Side-chain swaps in a minibinder against an ACT domain protein

The surface that the binder covered on its target, an amino acid-binding ACT domain protein, was a stretch of β-strands and their adjoining loops. Aromatic and aliphatic side chains formed a hydrophobic patch there, bordered by threonines and charged residues.

Target sequence: MKIKQISIFLENTAGRIADVTKALKEAGVNLRALMIADTADFGILRIIADDSEHALEVLKKAKFTTRTTDVLAVSVKDSVGSLHEVMQLFQSHGINIEYLYASMEKTGNTAVIIFKVEDADKGLAVIKNAGLSGSHSL

Starting minibinder, 84 residues: GITVKQAIELAKDSAMEVFGVSEADRPLVKVEYSYEDLNESAEYFAGFVEIDGRDVAFAYVKDGKFFLVSTDDPNELLKEVDLN

In the starting model, binder Phe48, Phe58 and Tyr60 together covered target Phe9, Phe42 and Ile44, while binder Glu50 and Asp55 paired with target Arg67. All structures, and the effects of all swaps, were predicted by computation rather than measured. Each step was compared with the incumbent, the best design up to that point.

The first step, Ala46Asn, changed a residue on the binder's second strand that rested against target Phe9. Predicted affinity rose, and the variant became the incumbent. The asparagine kept that contact and added a hydrogen bond to target Thr65, suggesting that a short amide suited this border between nonpolar and polar surface.

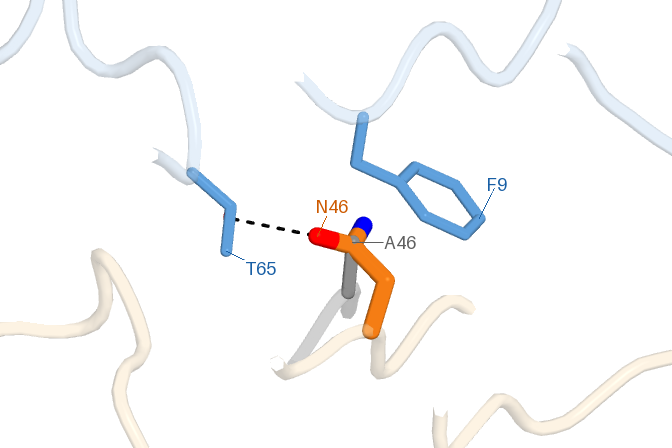
Ala46Asn beside target Phe9 and Thr65, with the old side chain gray, the new one orange and target residues blue. Only one of the repeated predictions is pictured each time, with dashes for its possible hydrogen bonds; only those that persist from model to model count as bonds in the text.

Asn46Leu exchanged that amide, with its contacts to target Phe9 and Thr65, for a hydrocarbon of similar size. The variant ranked lower, so asparagine stayed. The leucine could not be placed reliably, but its inability to form a side-chain hydrogen bond was a plausible cause.

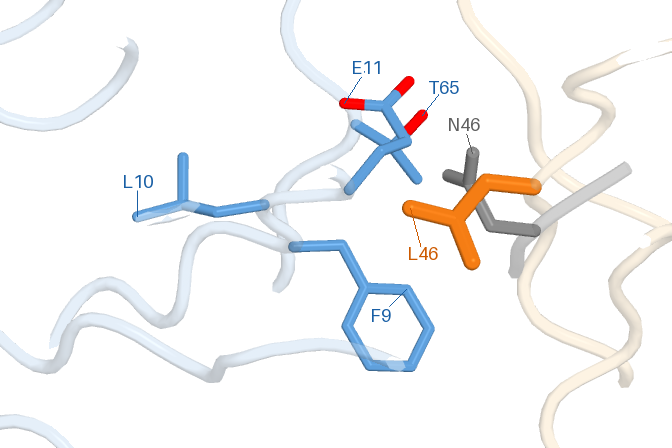
Asn46Leu with target Phe9, Leu10, Glu11 and Thr65.

Thr71Asn altered a binder loop residue whose backbone was hydrogen-bonded to target Arg46. The swap was predicted to improve binding and was kept. The asparagine only grazed target Arg46 and Glu98, and the backbone bond was gone, so the contacts did not explain the gain.

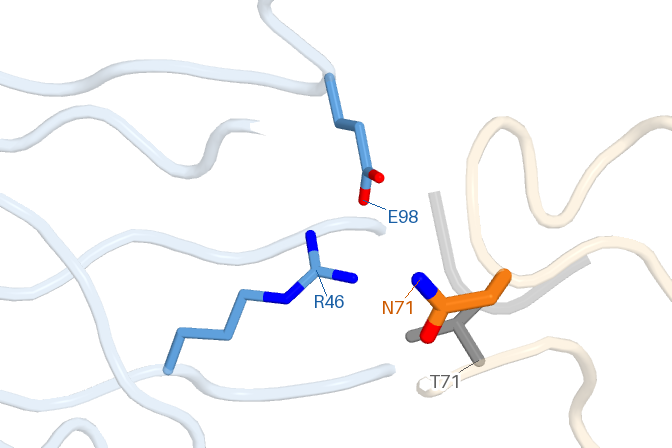
Thr71Asn near target Arg46 and Glu98.

On the binder's third strand, Arg54Asn replaced an arginine in marginal contact with target Arg67. Predicted affinity was essentially unchanged, and the incumbent stood. The asparagine was just as peripheral, which suggested that the two positive charges had interacted little.

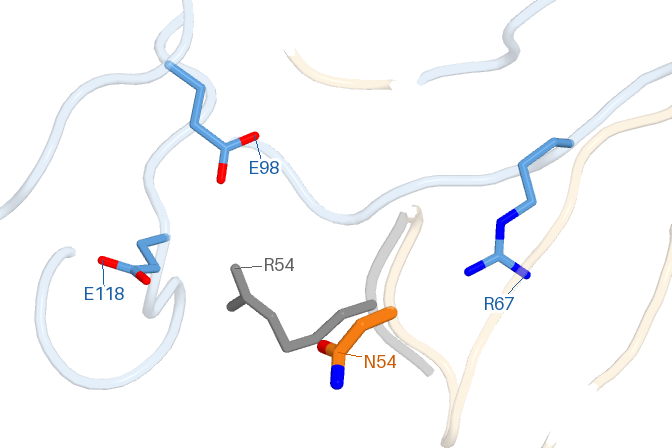
Arg54Asn with target Arg67, Glu98 and Glu118.

Asn71Tyr put an aromatic ring where the binder's asparagine had brushed target Arg46 and Glu98. Predicted affinity fell, and the swap was dropped. The tyrosine lay against target Ser7 and hydrogen-bonded to Ser7 and Thr69, while its backbone bonded to Arg46. New salt bridges appeared elsewhere, but binder Phe48 lost contact with target Ile8 and Phe9, and binder Ser34 no longer packed against target Thr65. The bulky ring may have won its contacts at the expense of the central packing.

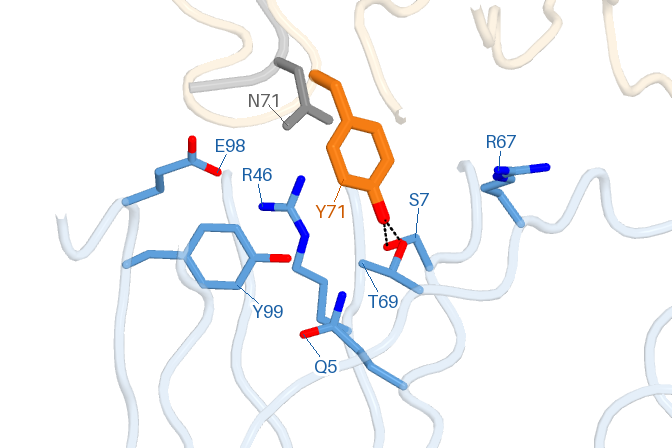
Asn71Tyr among target residues including Ser7, Arg46, Thr69 and Glu98.

Tyr33Thr shortened a binder loop residue that scarcely reached target Thr65. This variant was expected to be a stronger binder and took over as incumbent. The threonine made equally little contact, but its neighbor Ser34 gained a backbone hydrogen bond to target Thr65. The benefit was probably indirect, through the way the loop settled.

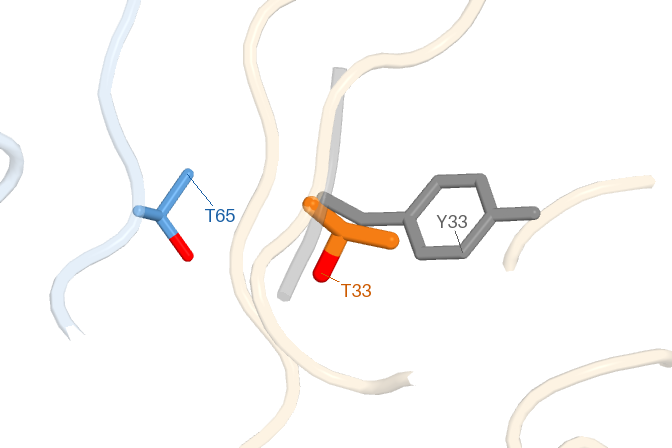
Tyr33Thr beside target Thr65.

Asp72Ala removed a binder loop carboxylate that sat close to target Glu98. Predicted affinity was higher, and the alanine was carried forward. It made no consistent contact with the target, so relief of repulsion between like charges was the likeliest reason.

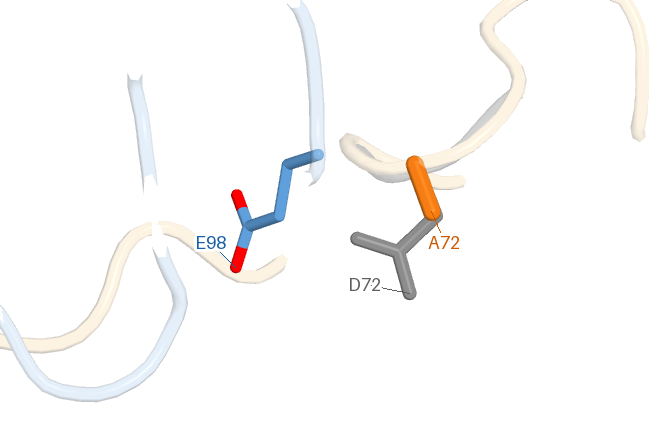
Asp72Ala near target Glu98.

Asn46Gln added a methylene to the binder side chain that touched target Phe9 and bonded to Thr65. Predicted affinity fell sharply, and asparagine was retained. The glutamine packed against both residues and hydrogen-bonded to target Glu11 and Thr65, so its contacts alone did not account for the loss. The longer chain may have fitted only with strain.

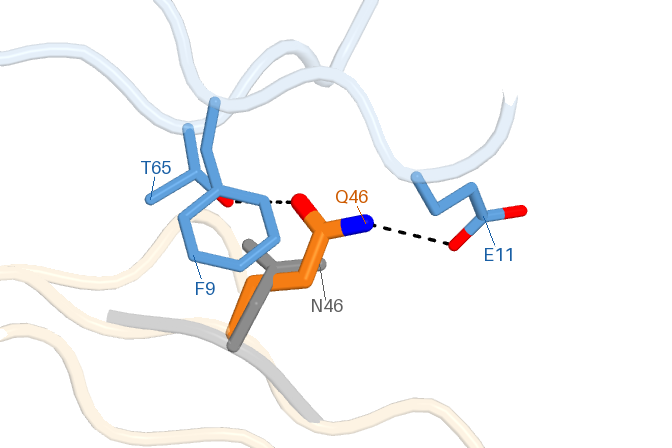
Asn46Gln with target Phe9, Glu11 and Thr65.

Asn75Thr changed a binder loop residue that skimmed target Asp38 and Thr39. The variant ranked about level with the incumbent and was not adopted. The threonine kept only a glancing contact with target Thr39, consistent with a side chain that contributed little.

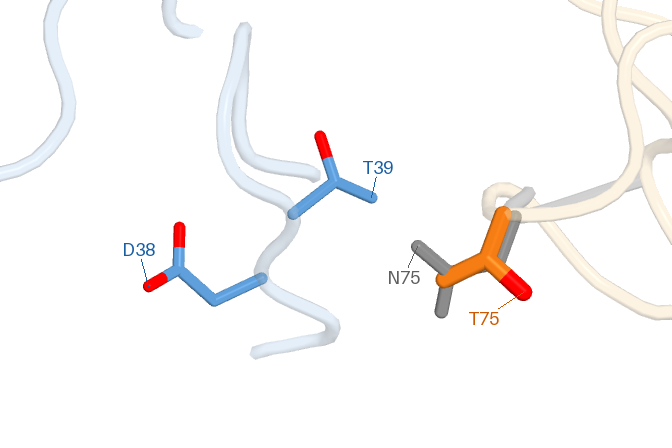
Asn75Thr beside target Asp38 and Thr39.

Ala59Arg placed a long, charged side chain on the binder's third strand, where alanine had hardly met target Phe9. It was predicted to impair binding and was discarded. The arginine lay across target Phe9 and Phe42 and formed a salt bridge with Glu11. Among other shifts, however, binder Glu32 left target Arg67 for Lys60, and binder Ser34 lost its hydrogen bond to the backbone of target Lys63. Making room for the arginine apparently disturbed more useful interactions.

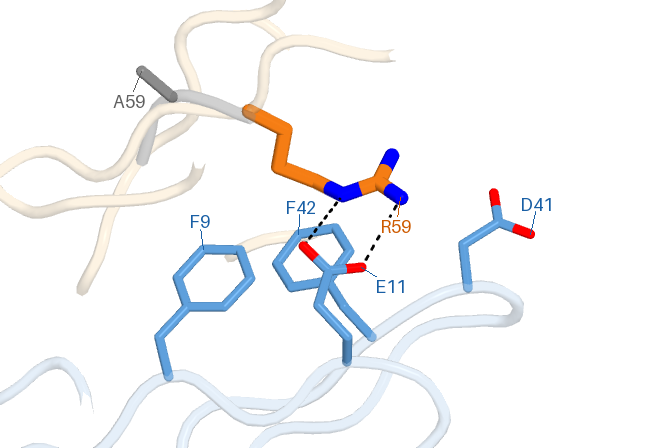
Ala59Arg with target Phe9, Glu11, Asp41 and Phe42.

Asp55Gly removed a side chain on the same binder strand that packed and formed a salt bridge with target Arg67 and hydrogen-bonded to Thr69. Predicted affinity was lower, so the aspartate stayed. Glycine made only faint contact with target Arg67, and binder Glu32 also lost hold of that arginine. The lost charge pairing probably mattered, and glycine may have loosened the strand as well.

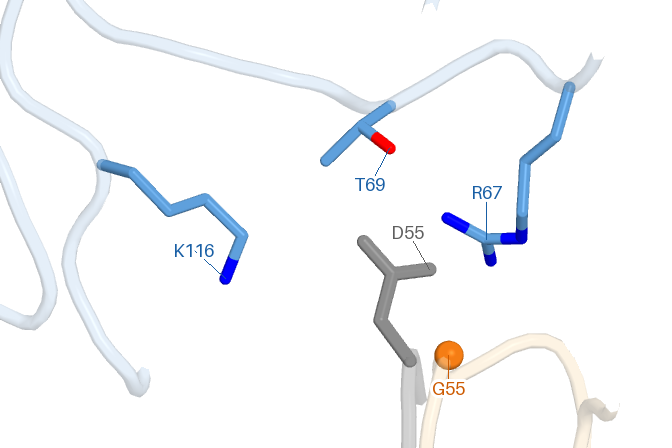
Asp55Gly with target Arg67, Thr69 and Lys116.

Gly47Met added a side chain on the binder's second strand, at a position only just in reach of target Thr65. The variant ranked far lower and was set aside. Methionine merely grazed target Phe9 and Thr65, while binder Glu32 parted from target Arg67. The added bulk may have distorted the binder's own packing.

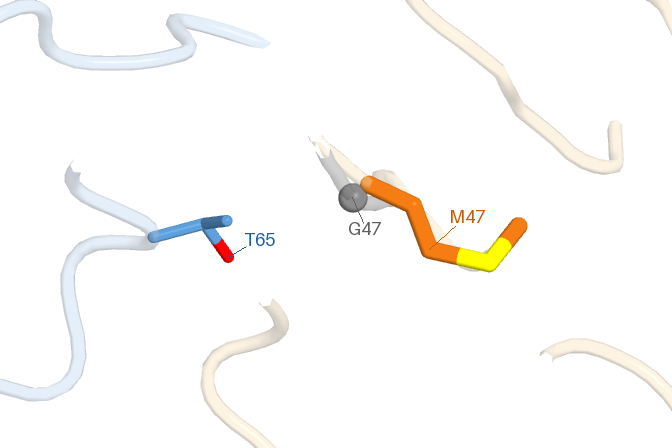
Gly47Met near target Thr65.

Glu32Asp shortened an acid on the binder's first strand that lay along target Arg67 and formed a salt bridge with it. The result was expected to be a weaker binder, and glutamate was kept. Aspartate preserved the salt bridge but not the packing, implying that reach counted as well as charge.

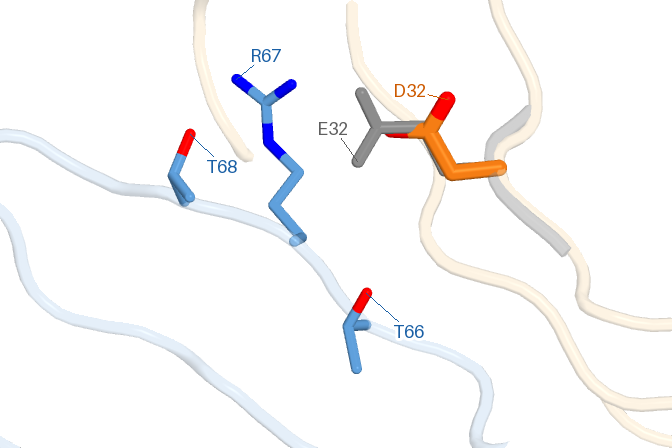
Glu32Asp with target Thr66, Arg67 and Thr68.

Gly47Gln put a polar side chain in place of the binder glycine that skirted target Thr65. Predicted affinity fell steeply, leaving the incumbent in place. Glutamine added no real contact of its own. Although some contacts formed elsewhere, binder Glu32 lost target Arg67, and binder Ser34 lost its bond to target Lys63. Since methionine had fared similarly, size seemed a likelier cause than polarity.

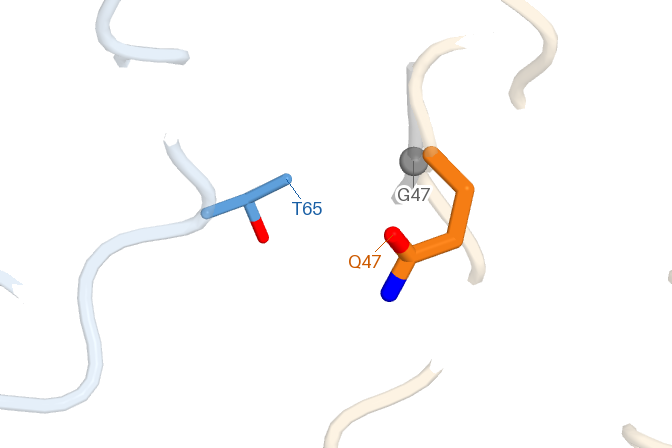
Gly47Gln near target Thr65.

Phe58Ile replaced a ring on the binder's third strand that rested on target Phe42 and Ile44. Predicted affinity rose, giving a new incumbent. Isoleucine held both contacts and also reached target Phe9. Binder Asp55 and Ala72 settled against target Thr69 and Glu98, respectively, and the backbone of binder Asn71 bonded to target Arg46, though binder Ser34 packed less against target Lys63. The smaller, β-branched residue, well suited to a strand, may have let the surfaces fit more closely.

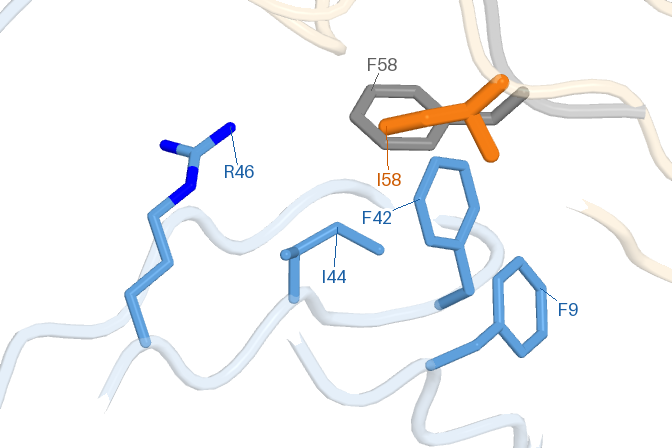
Phe58Ile with target Phe9, Phe42, Ile44 and Arg46.

Phe48Tyr added a hydroxyl to the binder ring that sat among target Ser7, Ile8, Phe9, Ile44, Thr65, Thr66 and Arg67. The swap was predicted to impair binding and was not kept. Tyrosine hydrogen-bonded to the backbone of target Ile8 and Phe9 instead of packing against them, and binder Glu32 lost its packing with target Arg67. The new bonds probably did not repay the cost of burying a polar group in a snug site.

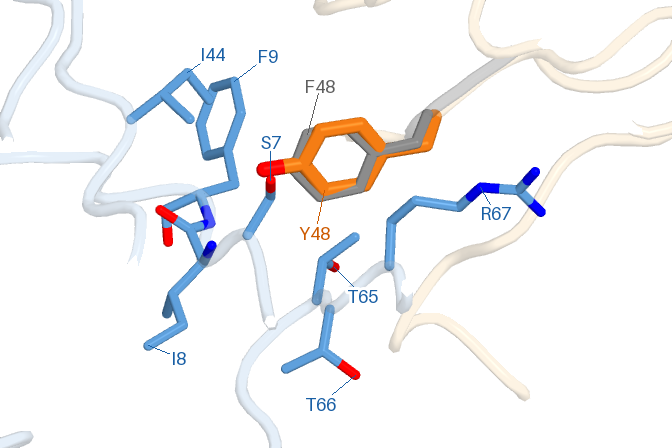
Phe48Tyr among target Ser7, Ile8, Phe9, Ile44, Thr65, Thr66 and Arg67.

Asn46Phe substituted a ring for the binder amide that met target Phe9 and Thr65. Predicted affinity was much lower, and the incumbent held. The ring spread over target Phe9, Phe42, Ile44 and Thr65, but the hydrogen bond vanished, and binder Glu32, Ser34 and Phe48 all gave up contacts. As with leucine and glutamine, the result suggested a site suited to a side chain both short and polar.

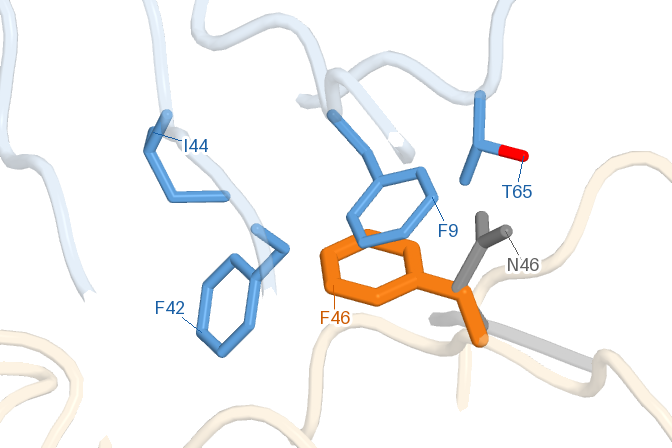
Asn46Phe with target Phe9, Phe42, Ile44 and Thr65.

Ser34Thr added a methyl group to a binder loop serine that hydrogen-bonded to the backbone of target Lys63 and, through both side chain and backbone, to Thr65. Predicted affinity hardly moved, and serine remained. Threonine packed against target Lys63, Phe64 and Thr65 but lost the side-chain bond to Thr65, changes that may have offset each other.

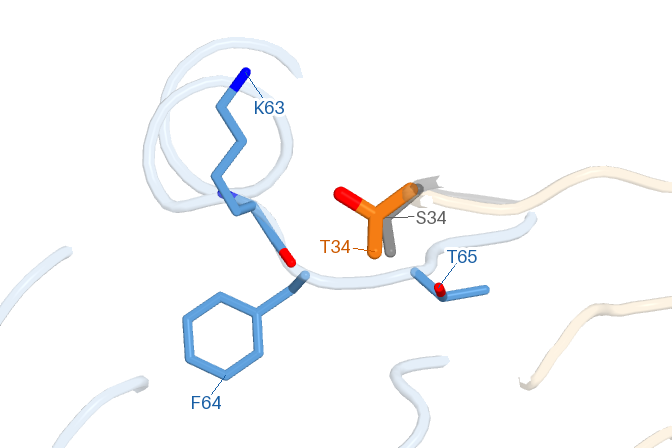
Ser34Thr beside target Lys63, Phe64 and Thr65.

The best design overall carried Tyr33Thr/Ala46Asn/Phe58Ile/Thr71Asn/Asp72Ala. It ranked far higher than the start, and its interface was predicted with confidence.

Final sequence: GITVKQAIELAKDSAMEVFGVSEADRPLVKVETSYEDLNESAEYFNGFVEIDGRDVAIAYVKDGKFFLVSNADPNELLKEVDLN

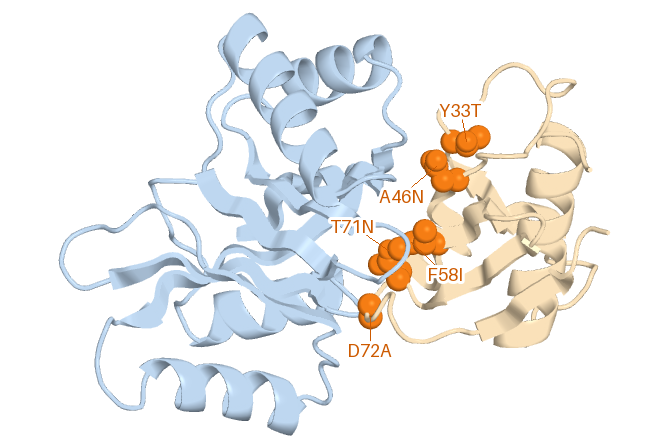
The whole final complex, with the target pale blue, the binder pale orange and side chains that differ from the start as orange spheres.

Against this target, the predictions favored a closely fitted hydrophobic center over target Phe9, Phe42 and Ile44. In the binder, that meant phenylalanine rather than tyrosine at 48 and isoleucine rather than phenylalanine at 58, supported by Tyr60, Val69 and Pro74, which were not varied. At the rim, they favored binder Asn46 and a small hydroxyl residue at 34 facing target Thr65, with threonine rather than tyrosine next door at 33. Target Arg67 was best met by acids, with binder Glu32 and Asp55 joining the unvaried Glu50. Near target Glu98, the preferred binder residues were asparagine at 71 and an uncharged alanine at 72.

The predictions disfavored long side chains at binder position 47, longer or bulky nonpolar ones at 46, arginine at 59, tyrosine at 71, a negative charge at 72, and trimming the acids at 32 or 55. Larger residues often made new contacts and still ranked lower, so an added contact was a poor guide to predicted affinity until weighed against the fit of the whole interface.